Side-chain substitutions in a minibinder against a Ferrimicrobium DUF2493 protein

The starting design is a 63-residue helical minibinder that rests its second and third helices against a DUF2493 domain-containing protein from Ferrimicrobium. All structures and binding effects described here are computed, and would need to be confirmed by experiment.

Target sequence: MRVIVCGGRDYRNSDVIRERLTQLQAVEPMAVIVHGAAPGADLLAGHIAGTLGYRVEAYPADWARHGKAAGPIRNHEMFDAGADLVIAFPGGRGAQDMINRAEKAGVRVERIEPKPTETETGQRCE

Starting binder sequence: SLEERVRRVLRRNFPPLPPQYFELVVNAVEDAAHEAGDDSEATLRRYAREDIEMLREAHRALQ

On binder helix 2, D31 forms salt bridges with target R9 and R74, while E30, D31 and H34 gather around target W63. Binder N27 and A28 lie against the target loop spanning A37 to P39, and Y21 and L24 meet target H47. Helix 3 sets D51, M54, L55 and L62 along the target helix running from L43 to T51. This design is the first template, the best design so far on which each round builds.

Round 1 makes D31N, which is predicted to weaken binding. Asparagine still lies against target A38, P39 and W63, but the salt bridges to target R9 and R74 are gone. Since the two side chains are nearly the same size, the missing charge is the likely cause.

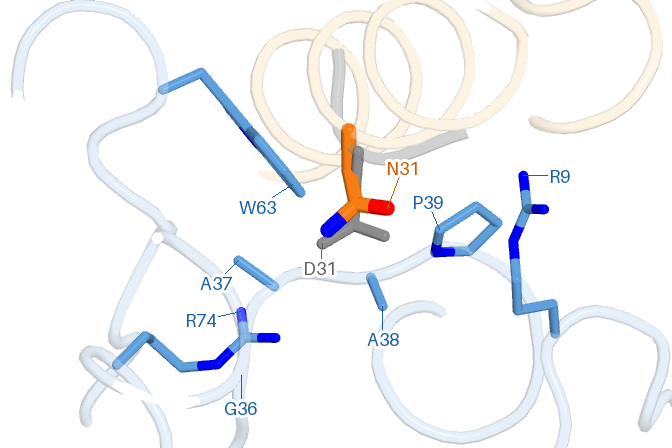
Binder D31N near target R9, W63 and R74, with the old side chain in gray, the new one in orange and target residues in blue. Each close-up shows one of several predicted models, with close polar atoms joined by dashes; the text counts only contacts that most of the models share.

Round 2 tries N27I+D31N, and the pair ranks far worse than the template. Binder N27 ordinarily touches target A37 and P60, but the variant cannot be placed reliably on the target, so its contacts are unknown. Comparison with D31N alone suggests that the branched isoleucine adds to the damage.

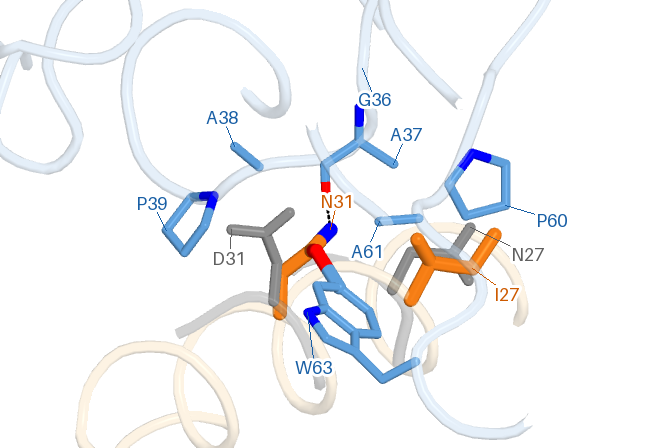
Binder N27I+D31N with target A37, P39, P60 and W63.

In round 3, E57N+L62R leaves the ranking about level, and the template is kept. Binder position 57 has no lasting contact with the target in either form. At position 62, leucine's packing against target R18, I48 and T51 dwindles to glancing contact with R18 and T51. A new salt bridge from binder E35 to target R93 and a hydrogen bond from the binder A58 backbone to target R18 may offset that loss.

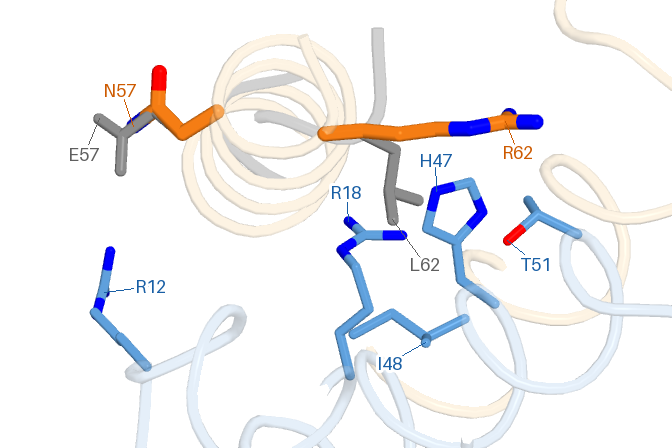
Binder E57N+L62R with target R12, R18, I48 and T51.

Round 4 introduces N27G+D31S, which comes out behind in the prediction. Glycine only grazes target A37, and serine skims target A38, P39 and W63 without the aspartate's salt bridges. A new backbone hydrogen bond between binder A28 and target A37 apparently does not compensate. Glycine may also loosen the helix, though the effects of the two substitutions cannot be separated.

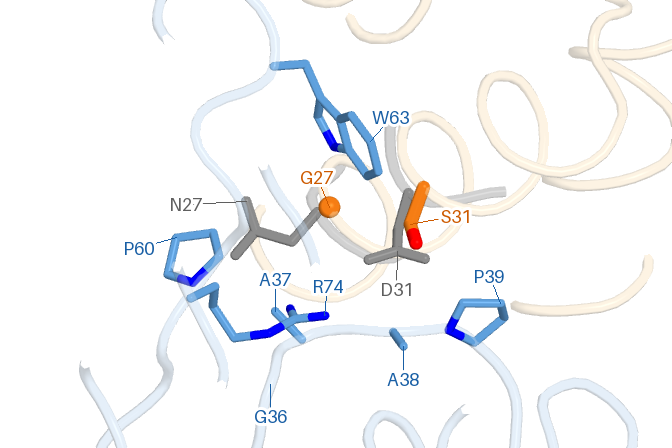
Binder N27G+D31S with target A37, P39, P60 and W63.

In round 5, E3R+D51F is predicted to strengthen binding, and the variant becomes the template. Binder D51 held a carboxylate against the nonpolar target L43, whereas phenylalanine covers both L43 and P39, a more natural match for this hydrophobic patch. On helix 1, R3 just reaches target P60 and A61, where glutamate had no stable contact. Either substitution could be responsible, and the gain comes although binder E35 loses its salt bridge to target R9 and binder A28 its contact with target L43.

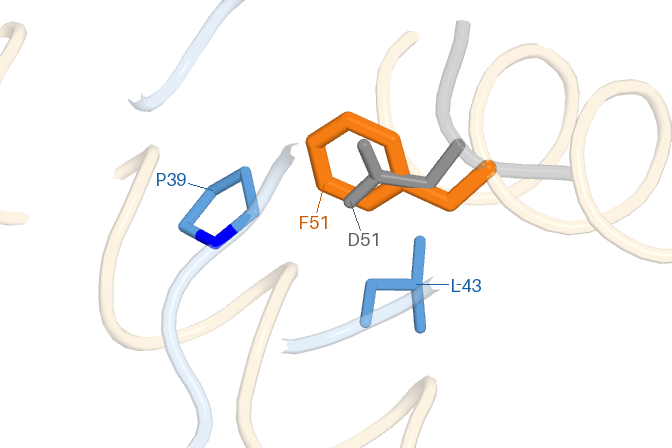
Binder D51F with target P39 and L43.

Round 6 tests V25Y, which is predicted to be strongly damaging. Valine brushes target L43, and tyrosine instead brushes target H47, while binder M54 and L55 gain packing on target L43 and L44, respectively. These contacts do not explain the large drop. One possibility is that the ring is too bulky for its place among the binder's helices.

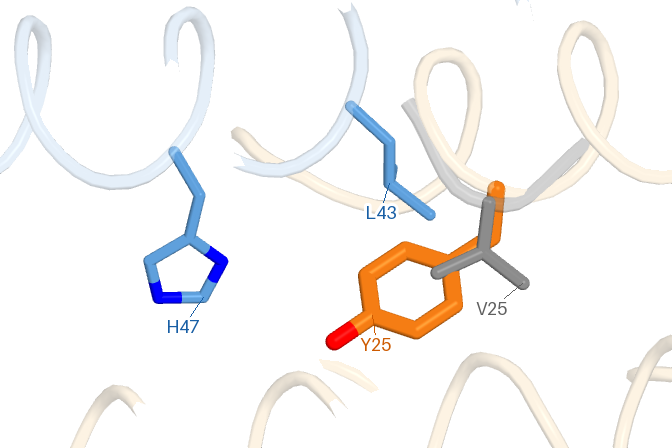
Binder V25Y with target L43 and H47.

Round 7 combines D31S+H34A, which is predicted to be tolerated but brings no gain and is not retained. Both smaller residues touch target W63, while position 31 gives up its salt bridge to target R9 and its packing on A38 and P39. Binder E35 now pairs with target R9 and touches W63, which may help. That is at best a partial explanation, since E35 has those contacts in the D31N variant too.

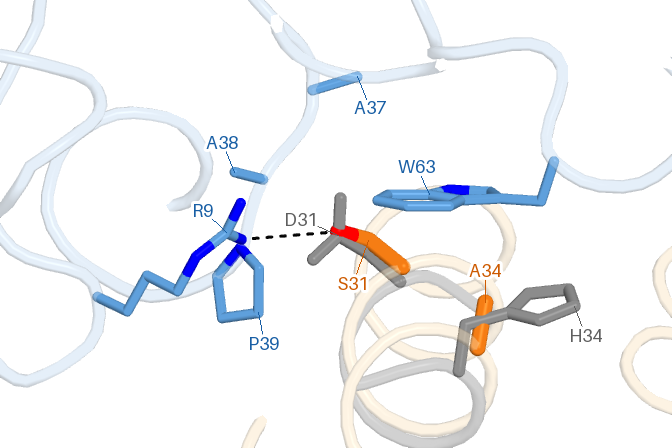
Binder D31S+H34A with target R9, A38, P39 and W63.

In round 8, E30A comes out ahead in the prediction and is carried forward. Alanine rests on target W63 as glutamate did, and binder A28 regains its contact with target L43. A methyl group seems sufficient beside the indole ring, and it may help by removing a charge from that surface and favoring the helix.

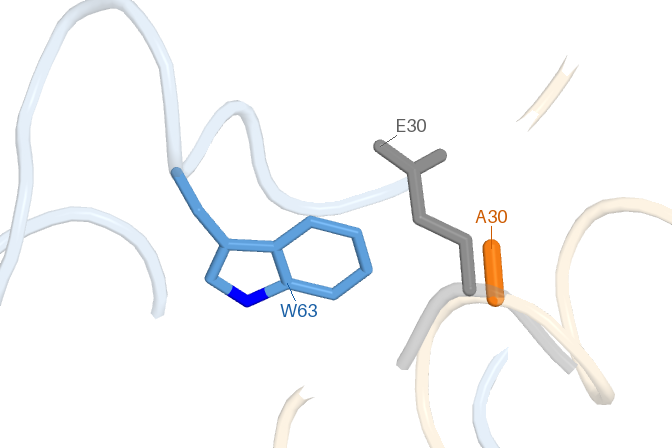
Binder E30A with target W63.

Round 9 makes N27E, which ranks worse than the new template. Glutamate keeps the contact with target P60 but loses the one with target A37. The longer, charged side chain probably fits less well than a compact amide between these nonpolar loop residues.

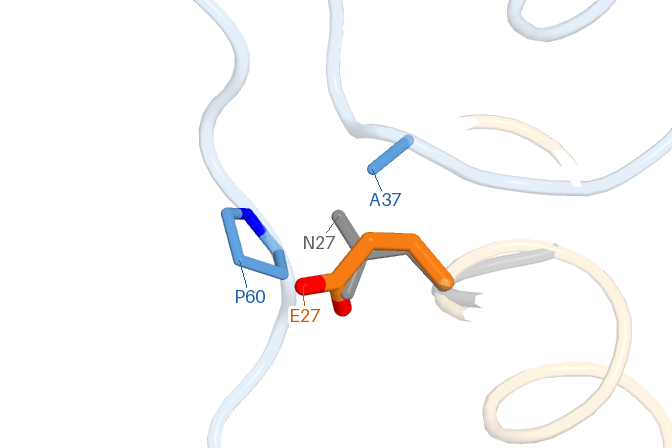
Binder N27E with target A37 and P60.

In round 10, Y21R is predicted to be advantageous and joins the template. By this stage the tyrosine lies on target H47 and hydrogen bonds to target T51, including its backbone. Arginine keeps only the packing on H47, but binder H59 gains a hydrogen bond to that same histidine. The benefit may therefore be indirect, arising from a better fit of helix 3 around target H47.

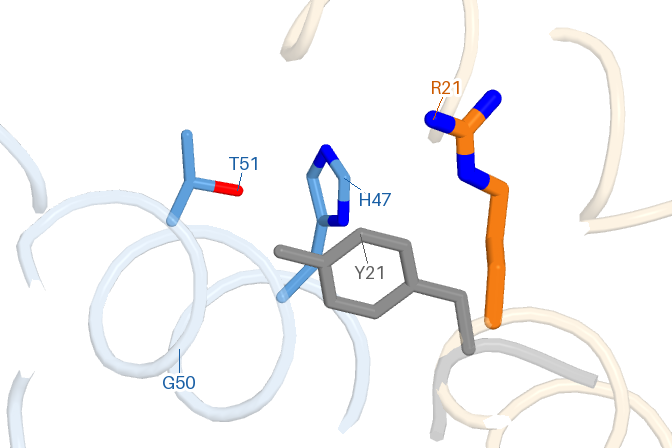
Binder Y21R with target H47, G50 and T51.

Round 11 tests L62R alone, and it is predicted to weaken binding. Arginine loses the leucine's contacts with target I48 and T51 and brings a positive charge close to target R18. Binder H59 also loses its hydrogen bond and packing with target H47. The starting design had no such H59 contacts to lose, which may be why L62R was tolerated in round 3, although E57N was also present there.

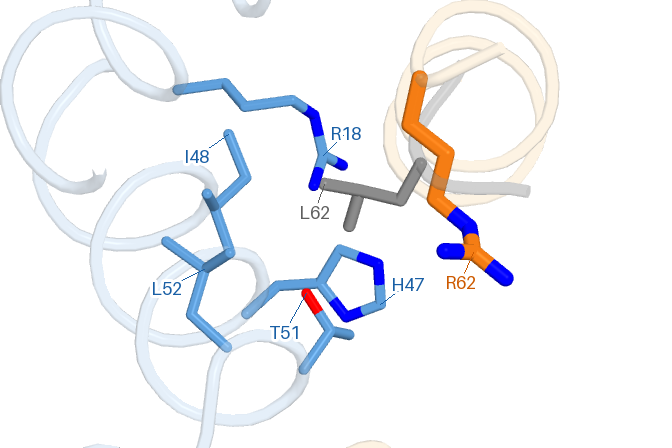
Binder L62R with target R18, H47, I48 and T51.

In round 12, R21K comes out behind in the prediction. Lysine preserves the charge but makes only faint contact with target H47, and the hydrogen bond from binder H59 to that residue disappears. Positive charge alone thus seems insufficient, and arginine's broad, flat guanidinium group may sit better against the histidine ring.

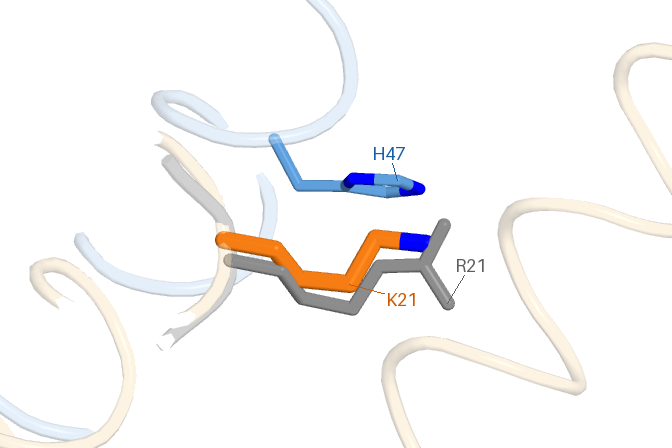
Binder R21K with target H47.

Round 13 makes L55I, with essentially no change in predicted binding, so leucine stays. Isoleucine holds on to target L43 and H47 but no longer reaches L44, and binder A28 slips off target L43. This position appears to accept some variation in the shape of an aliphatic side chain.

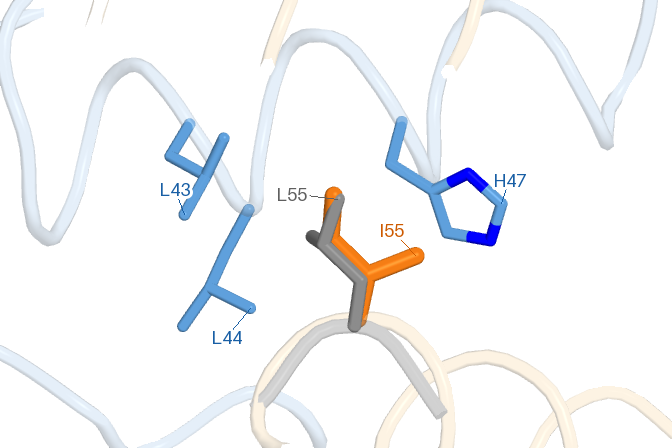
Binder L55I with target L43, L44 and H47.

Round 14 pairs D31E+L62R, and the variant ranks worse. Glutamate bridges to target R9 and R74 and keeps the aspartate's packing, though the backbone hydrogen bond to R9 is lost. Binder R62 again leaves target I48 and T51, and binder H59 parts from target H47. New contacts from binder R3 to target W63 and from the binder A58 backbone to target R18 do not rescue the pair. L62R alone also ranks worse, so the decline cannot be assigned to D31E.

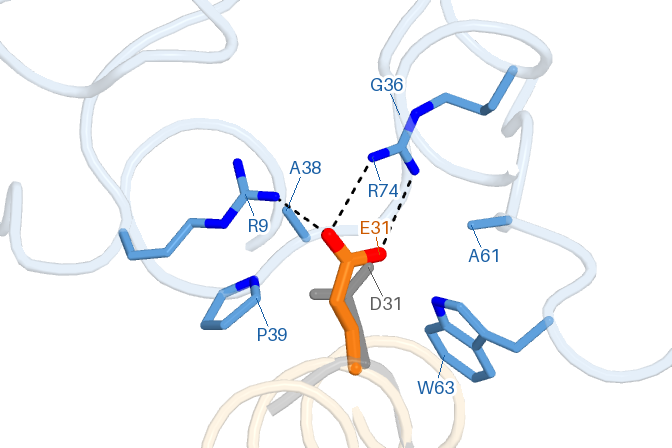
Binder D31E with target R9, P39, W63 and R74.

In round 15, R3I is predicted to be neutral and is not adopted. In the template, arginine lies against target P60 and hydrogen bonds to the backbone of target A61, whereas isoleucine makes no persistent contact. Those interactions seem to contribute little, which points indirectly to D51F as the more useful substitution of round 5.

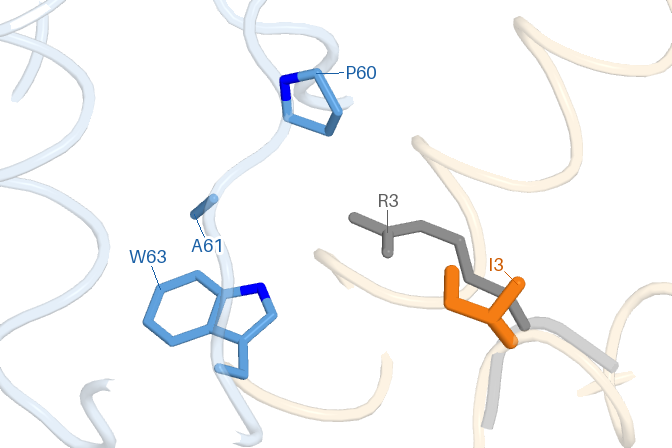
Binder R3I with target P60, A61 and W63.

Round 16 introduces A28R, which is predicted to weaken binding greatly. Alanine fits closely against target P39 and L43, and the arginine variant yields no trustworthy model of the complex. A long, charged side chain most likely cannot be accommodated in this tight, nonpolar spot.

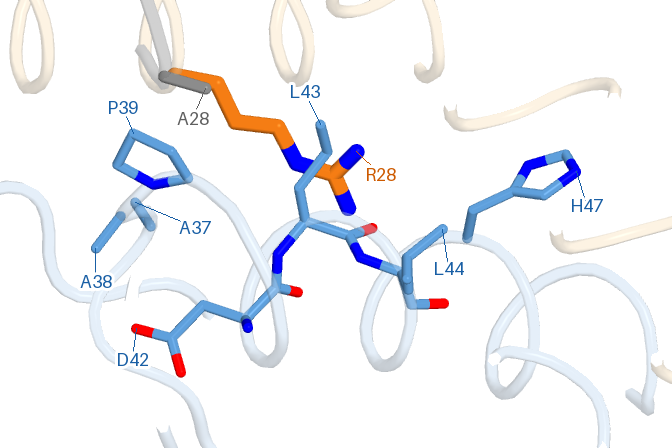
Binder A28R, laid onto the template's pose, with target P39, D42 and L43.

In round 17, L62Y ranks worse than the template. Tyrosine touches target R18 but not I48 or T51. Binder H59 loses its hold on target H47, and binder D31 loses its backbone hydrogen bond to target R9. Because an uncharged residue sheds much the same contacts as arginine, size and shape probably matter here in addition to charge.

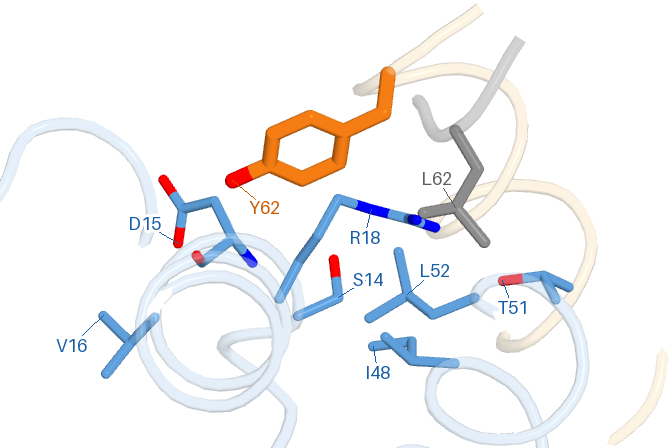
Binder L62Y with target R18, I48 and T51.

Round 18 tries R21F+D31V, which falls far behind in the prediction. Phenylalanine covers target H47 and G50, and H47 trades its hydrogen bond with binder H59 for one with the binder L55 backbone. Valine still contacts target A38, P39 and W63, but both the salt bridge and the backbone hydrogen bond to target R9 vanish. Each substitution removes polar interactions, and their shares of the loss are unresolved.

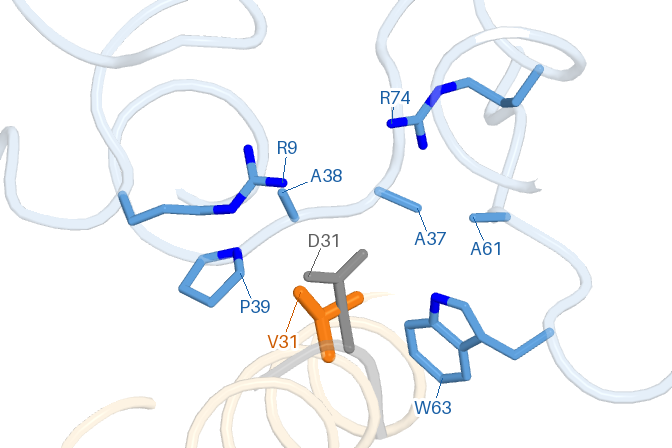
Binder D31V with target R9, A38, P39 and W63.

The best design overall is the template established in round 10, carrying E3R+Y21R+E30A+D51F. It ranks far better than the starting design, and its interface is predicted with confidence.

Final binder sequence: SLRERVRRVLRRNFPPLPPQRFELVVNAVADAAHEAGDDSEATLRRYAREFIEMLREAHRALQ

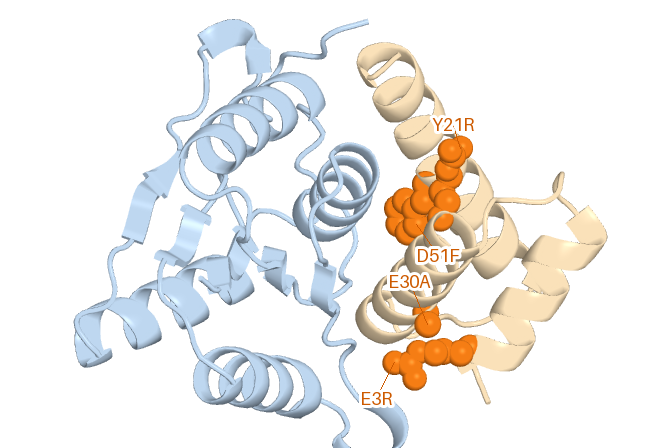
The final complex, with the target in pale blue, the binder in pale orange and the side chains that differ from the start as orange spheres.

Against this target, the predictions favor a nonpolar center over target P39, L43 and L44. The binder supplies it with a small alanine at 28, phenylalanine at 51, methionine at 54, and leucine or isoleucine at 55. Target H47 is best surrounded by binder R21, L24 and a hydrogen-bonding H59, and leucine at binder 62 suits the surface formed by target R18, I48 and T51. Toward the target's loops, the favored binder residues are asparagine at 27, alanine at 30 against target W63, and aspartate at 31 facing target R9, although serine at 31 is tolerated together with H34A. Binder position 3 appears to matter little. The predictions disfavor tyrosine at binder 25, arginine at 28, glutamate at 27, asparagine at 31, lysine in place of arginine at 21, and larger residues at 62 that give up target I48 and T51.